The target is an RNA binding protein from Staphylococcus saccharolyticus, or possibly one domain of it: MLSGKQMRYLRSLAHKIDPTFHVGKGGMNGNMTKQINEILKNHELVKIHILQNNFDDKNDLAQELASATQSELVQVIGSMIVLYKEVENNKEITLP

The starting design was a 90-residue minibinder: DLNQPIDMSDAQIDRVLERIGEIQPDLKLTEEIREQFREAMRKLKTIKQAARAAYFFIAIRAAEQGLEMNPDLTVAELVRIVREALKEAQ

Co-folded model of the target and the binder:
Amino acid sequence: MLSGKQMRYLRSLAHKIDPTFHVGKGGMNGNMTKQINEILKNHELVKIHILQNNFDDKNDLAQELASATQSELVQVIGSMIVLYKEVENNKEITLP
Amino acid sequence: DLNQPIDMSDAQIDRVLERIGEIQPDLKLTEEIREQFREAMRKLKTIKQAARAAYFFIAIRAAEQGLEMNPDLTVAELVRIVREALKEAQ
Repeated sequence: MLSGKQMRYLRSLAHKIDPTFHVGKGGMNGNMTKQINEILKNHELVKIHILQNNFDDKNDLAQELASATQSELVQVIGSMIVLYKEVENNKEITLP
Repeated sequence: DLNQPIDMSDAQIDRVLERIGEIQPDLKLTEEIREQFREAMRKLKTIKQAARAAYFFIAIRAAEQGLEMNPDLTVAELVRIVREALKEAQ
């Protein structure tokens, strides 16, 4: 479980990264979730761009994805979701 | 109704997994996978969230085991499964 200080640090890093995955107009499906999980195995901080026009859906989807991938929900802003998961290899982030 | 707040017990969550295992019997549900599922489900606040998160979780686990998802294991079916589990005493 991440502390408030750790979460603020991750949010500051999140401003600097580009999206690594895009969800099209068709919405999220199982194959996309599998791909996001694979990305999280190699990248501790993942930014996902969602092309959905449903405000409530993005926050709910973010929580659902974080739970399903066993990652931490760092941020939901606009059409962006940011997830954090500690990686076994190529660790790039040192949490305060 | 789908946005109804929920607070599933571990027994109710295990019942959801039991029903999933009936539909997807080739999926190996190790103790580690079961505990991961319980952790995932405890964080969710509504029937809709629980059903969608369960679907995504199983899609990941099935892919890791090289399995095809049973087409009957849908989000709609998981909504029914979660609702039935919530009606059981625990």

The site was mostly helical, covering a target stretch from M28 to K41 and another from D57 to Q70. It mixed nonpolar side chains (M28, L61, A68) with charged ones (K41, E64). The binder met it with its second and third helices and the loop between them. Every structure and binding change described here came from computer prediction, with no laboratory measurement.

Substitutions were always made in the binder, starting from the incumbent, the best design up to that point. Both chains had an E64.

## Step 1: E39→Q, R61→K, A76→E

Binder E39 grazed target Q70, R61 brushed target N37, A68 and Q70, and A76 made no steady contact. Computed binding went up, and this became the incumbent. Q39 still grazed target Q70, K61 and E76 had no lasting contact, and binder A59 now rested on target G30. The helix may have settled differently, but no single substitution could be credited.

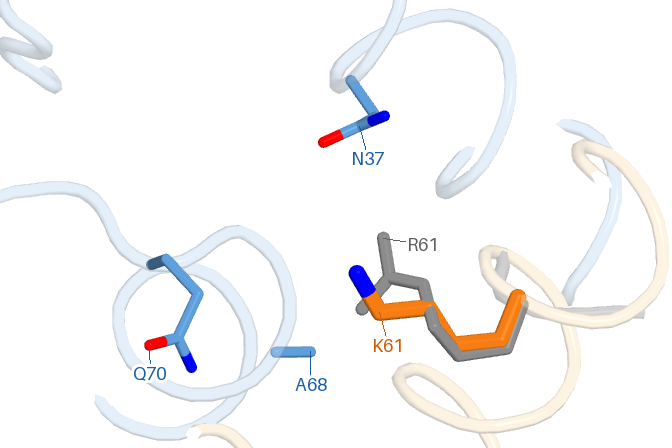
R61→K near target N37, A68 and Q70, with the old side chain gray, the new one orange and target residues blue. Only one of the repeated predictions is pictured each time, with dashes for its possible hydrogen bonds; only those that persist from model to model count as bonds in the text.

## Step 2: Q36→L, A40→E, I60→Q, E64→W

Binder Q36 made a backbone hydrogen bond to target Q70, A40 lay against target S67, and I60 against target T33, N37, A68 and T69. Binder E64 bonded to target N37 and K41, though it sat near the like charge of target E38. The variant was predicted to bind far worse and could not be placed reliably. Losing a nonpolar contact and a salt bridge together was a plausible cause.

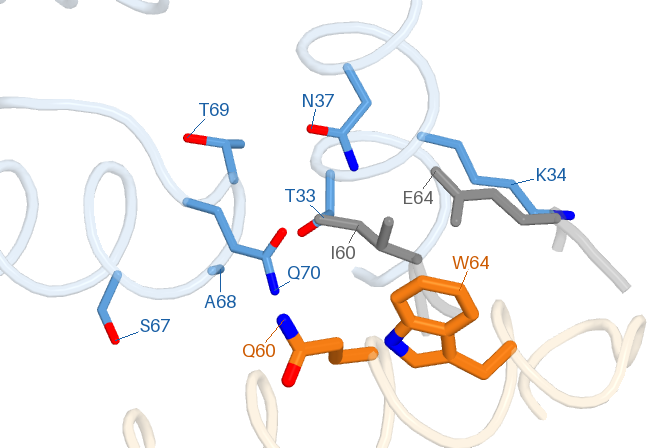
I60→Q and E64→W beside target T33, K34, N37, A68 and T69.

## Step 3: F56→W

Binder F56 nestled among target M28, N29, T33, L61 and E64. Tryptophan was predicted to bind more weakly. It kept those neighbors except N29. Binder F57 and K61 picked up target Q70, while Q36 lost its hydrogen bond there and A59 left target G30. The larger ring probably nudged the binder out of register.

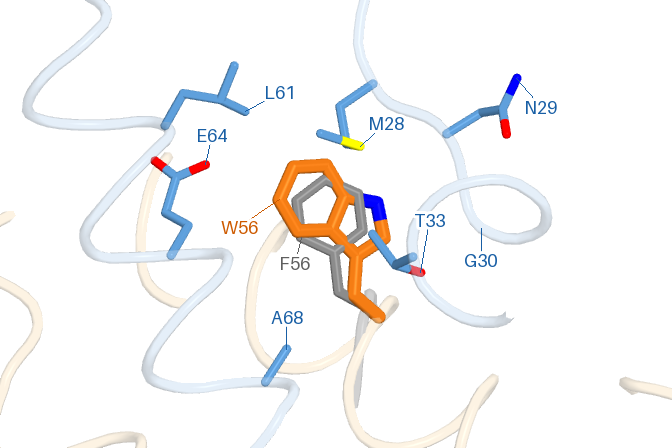
F56→W among target M28, N29, T33, L61 and E64.

## Step 4: F56→L, I60→A, E64→A

These substitutions shrank the binder's ring at 56, the isoleucine beside it and the partner of target K41. Computed binding fell steeply. L56 reached only target M28 and N29, A60 only T33, and A64 just skimmed K34. The smaller side chains apparently could not span the site, and the salt bridge was gone.

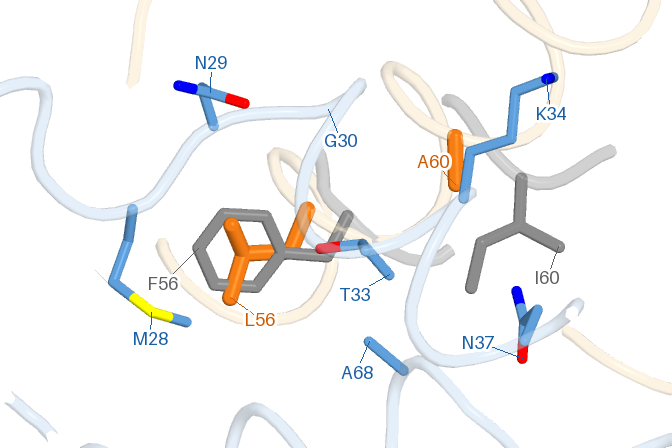
F56→L and I60→A facing target M28, N29, T33, N37 and A68.

## Step 5: Q39→V, A40→S, Q49→M, R52→E

Binder Q39 and A40 sat by target Q70 and S67. Q49 lay along target D60 and E64 and hydrogen-bonded to Q63, while R52 formed a salt bridge with target E64. The set was predicted to be severely damaging, and no trustworthy binding mode emerged. Charge reversal at 52, facing an acidic partner, was one suspect.

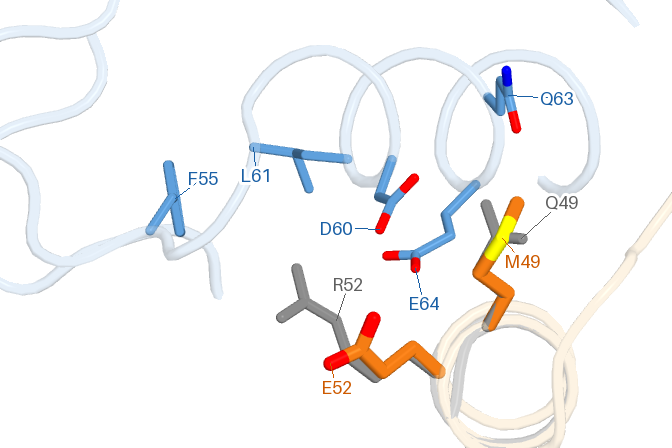
R52→E and Q49→M, overlaid on the incumbent's pose, near target D60, L61, Q63 and E64.

## Step 6: E18→K, A62→L, E77→M, K87→R

None of these binder positions touched the target steadily. The changes were predicted to be tolerated, with binding about level, and the incumbent stayed. The new side chains also kept clear of the interface, which likely explained why even a charge reversal mattered little.

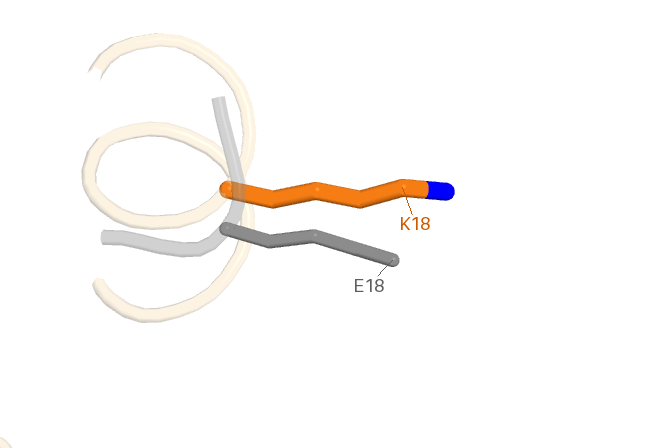
E18→K, with no target residue close enough to draw.

## Step 7: A40→M, K48→R, A59→E

Binder A40 and A59 sat against target S67 and G30, and K48 lightly touched target D56 and E64. Predicted binding dropped sharply, and the binder's position became uncertain. Alanine against glycine or serine usually means a close approach, so longer side chains may not have fitted.

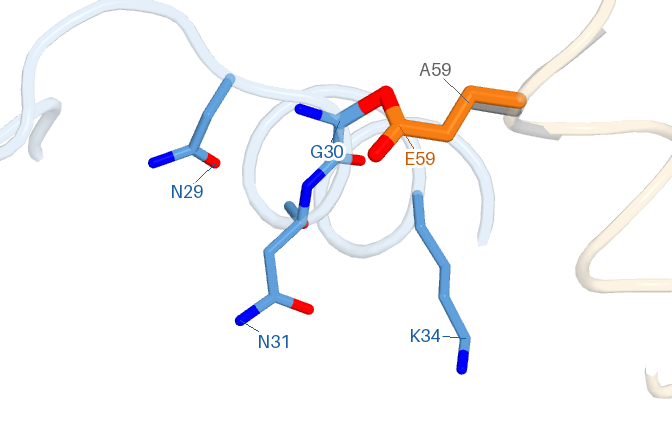
A59→E opposite target N29, G30, N31 and K34.

## Step 8: K48→I, R52→W, A59→K, A63→G

Binder K48 skirted target D56 and E64, R52 paired with target E64, and A59 and A63 met target G30 and K34. This combination was predicted to bind much more weakly, with no dependable arrangement of the chains. It removed positive charge beside an acidic patch and added bulk against a glycine, either of which might have been enough.

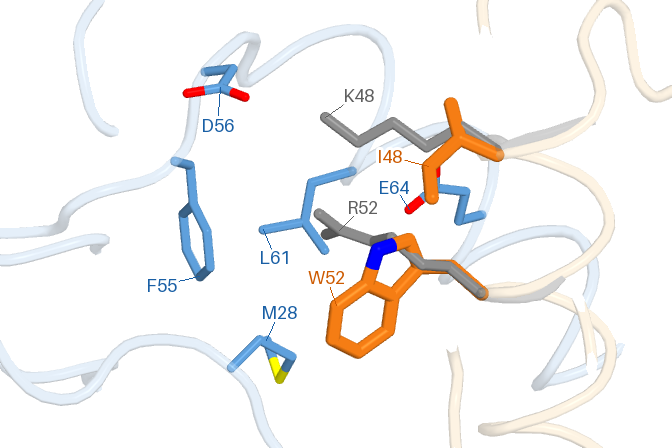
R52→W and K48→I, overlaid on the incumbent's pose, near target M28, D56, L61 and E64.

## Step 9: R52→E, F56→Y, A59→L

Three positions along one face of the binder's third helix changed: the partner of target E64, the ring by target M28 and L61, and the alanine on target G30. Computed binding went far down. With the docking unresolved, the effect of tyrosine's hydroxyl could not be separated from charge repulsion at 52 or crowding at 59.

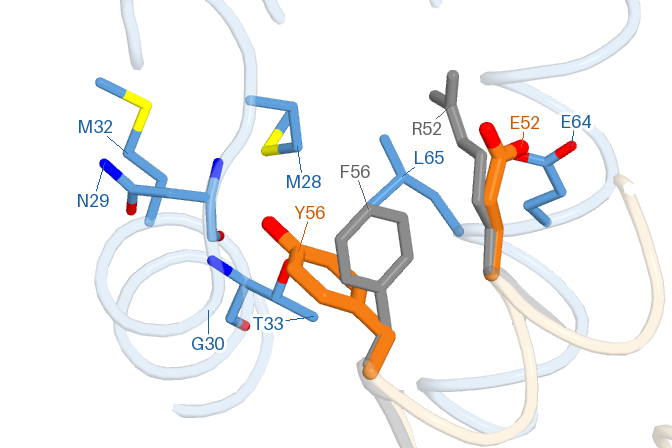
F56→Y and R52→E, overlaid on the incumbent's pose, near target M28, T33, E64 and L65.

## Step 10: K43→R

Binder K43, on the second helix, only brushed target S67. Arginine was predicted to be advantageous and was carried forward. R43 lay against target A66 and S67 and hydrogen-bonded to the backbone of A66 and S71. Carbonyl oxygens are often exposed where a helix ends, and arginine's broad guanidinium group probably bridged them better than lysine's single amine could.

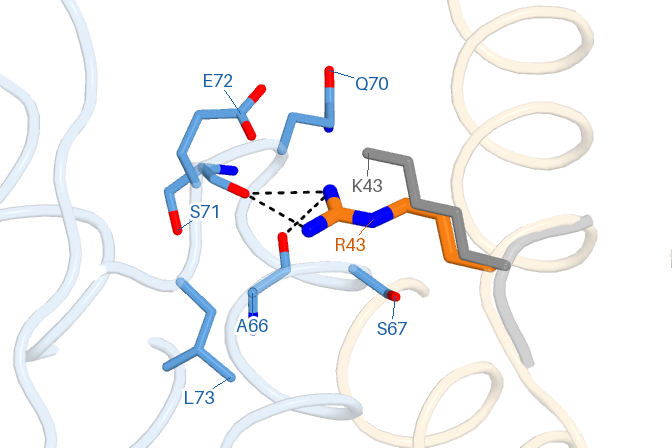
K43→R beside target A66, S67, Q70 and S71.

## Step 11: R52→A

Binder R52 both leaned on target E64 and balanced its charge. Alanine alone was predicted to bind far worse, leaving no convincing complex. This suggested that the arginine was an anchor, and its loss could have been enough to account for steps 5, 8 and 9.

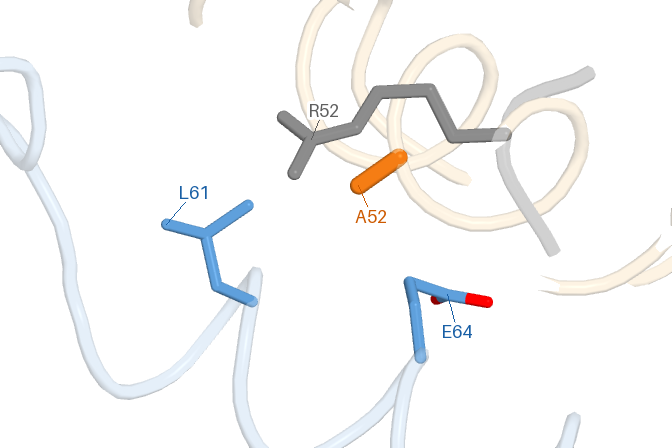
R52→A next to target L61 and E64.

## Step 12: A40→T, Y55→W, I60→M, E64→Q

Binder A40 touched target S67 and made a backbone hydrogen bond to it, and Y55 grazed target G30. I60 filled its usual spot, and binder E64 held target N37 and K41. The result was a large fall in computed binding.

Some contacts grew: T40 added hydrogen bonds to target S67 and Q70, and W55 reached target M28 and N29. But M60 lost target T33 and A68, Q64 kept N37 without the K41 salt bridge, and binder R43 and A59 loosened their hold. The additions seemingly could not make up for these losses.

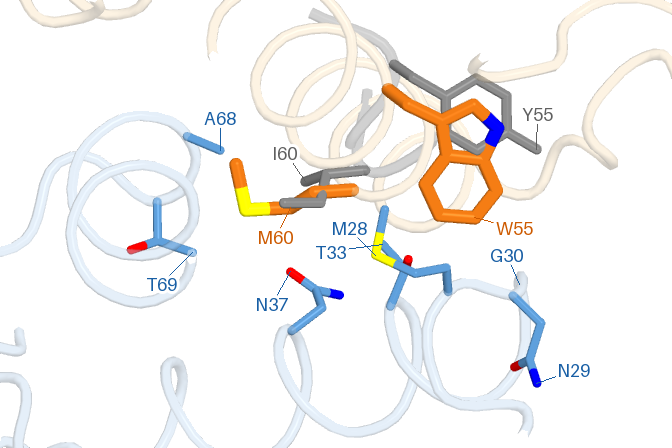
I60→M and Y55→W near target M28, N29, T33, N37 and T69.

## Step 13: L44→Q, F57→L, E64→A

Binder L44 covered target Q63, E64 and S67, F57 rested on target A68, and binder E64 bonded to target N37 and K41. Together the substitutions were predicted to be highly damaging, and the binder found no reliable seat. Reduced nonpolar cover and the missing salt bridge may both have contributed.

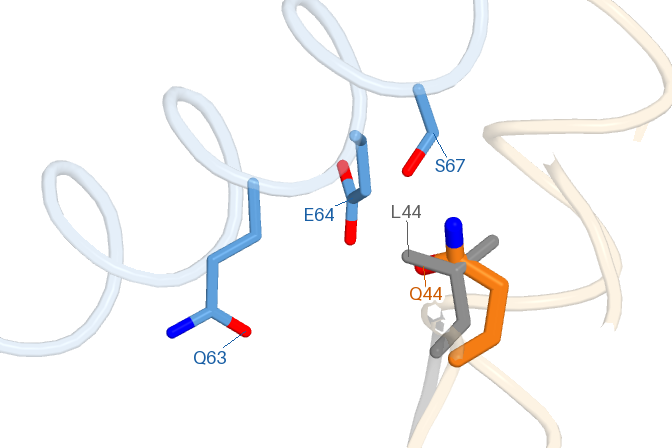
L44→Q, overlaid on the incumbent's pose, beside target Q63, E64 and S67.

## Step 14: Q49→K, R52→N, A53→K

All three original binder residues surrounded target E64, with Q49 also reaching target D60 and Q63. The variant was predicted to bind far more weakly, and its placement was doubtful. Two lysines did not rescue the loss of R52, hinting that the shape and position of the charge mattered. A lysine may also have been too large for position 53.

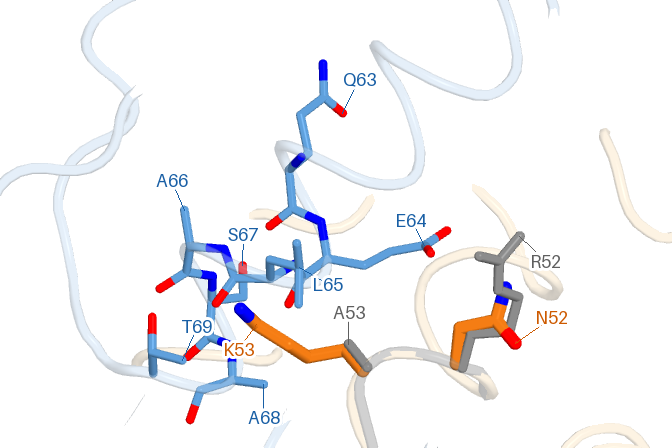
A53→K and R52→N, overlaid on the incumbent's pose, near target Q63, E64, S67 and A68.

## Step 15: I58→T, A62→L, A63→G, M69→E

Of these binder residues, only A63 had a steady contact, with target K34. The new design was predicted to bind better and replaced the incumbent. G63 now only grazed target K34, and the others remained off the interface, so contacts did not explain the gain. A62→L had also appeared in the neutral step 6, and A63→G in the heavy predicted loss of step 8.

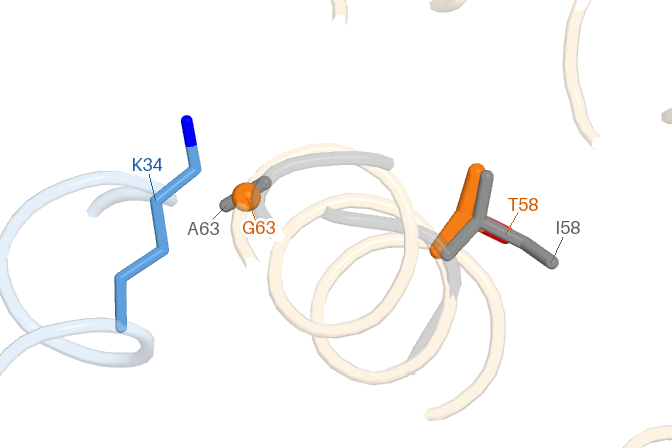
A63→G and I58→T, with target K34.

## Step 16: Q4→E, L44→F, E69→M, V75→I

Binder L44 lay on target E64 and S67, while the other positions had no regular contact. Computed binding went down a long way. F44 added target Q63, but binder R43 lost its hold on target A66 and Q36 its hydrogen bond to target Q70. The ring may have pushed the second helix away, though the other substitutions, including the return to M69, could have contributed.

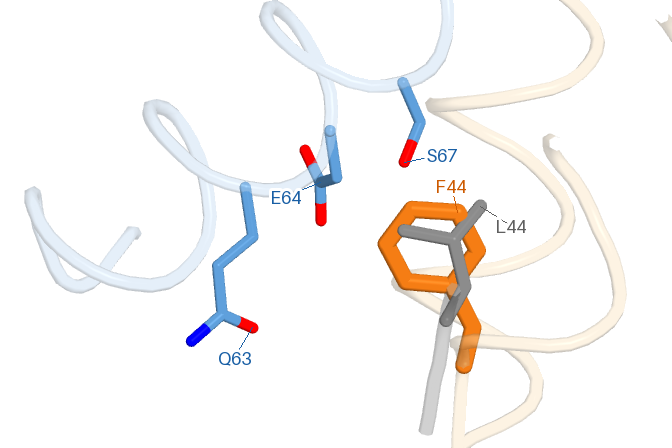
L44→F against target Q63, E64 and S67.

## Step 17: I60→F

Binder I60 fitted between target T33, N37, A68 and T69. Phenylalanine was predicted to bind much worse. It kept those neighbors and reached target I36, yet binder A40 lost its backbone hydrogen bond to target S67 and R43 let go of target A66. The ring probably acted as a wedge, gaining local contact at the second helix's expense.

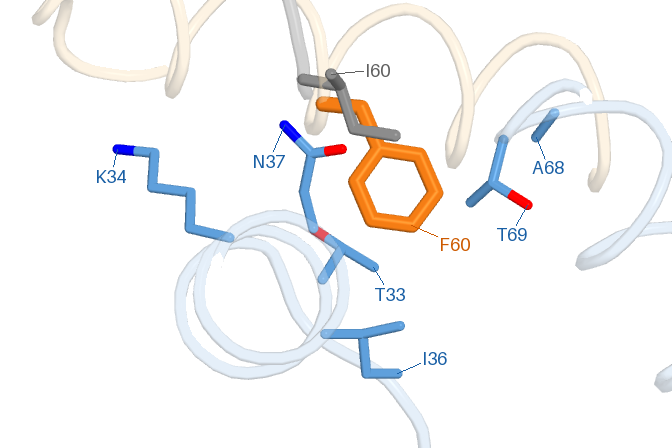
I60→F among target T33, I36, N37, A68 and T69.

## The resulting design

The best design came from step 15 and carried E39→Q, K43→R, I58→T, R61→K, A62→L, A63→G, M69→E and A76→E. It was predicted to bind far more tightly than the start, with a confidently modelled interface.

Its sequence was: DLNQPIDMSDAQIDRVLERIGEIQPDLKLTEEIREQFRQAMRRLKTIKQAARAAYFFTAIKLGEQGLEENPDLTVEELVRIVREALKEAQ

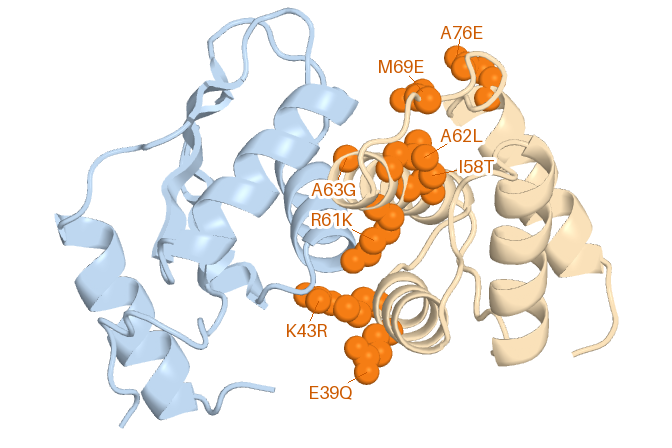
The final complex, with the target pale blue, the binder pale orange and side chains that differ from the start as orange spheres.

## What this target wants

The predictions favored a closely sized nonpolar center: phenylalanine at binder position 56, against target M28, T33 and L61, and isoleucine at 60, against target T33, N37, A68 and T69. Enlarging either alone lowered computed binding, and variants with smaller or more flexible replacements also fared badly, though they carried other changes.

Around that center, the predictions favored arginine at binder position 52 to pair with target E64, and arginine at 43 to bond with the backbone of target A66 and S71. Single substitutions supported both.

Evidence elsewhere came only from grouped changes or modelled contacts. It pointed to keeping binder E64 for target K41 and N37, Q36 and Q49 for hydrogen bonds, L44 and F57 for nonpolar cover, and alanines at 40, 53 and 59, where the chains came close. The things to avoid were removing either salt bridge, crowding those alanine positions, and adding bulk that gained a local contact while loosening the binder's hold on target A66 to Q70.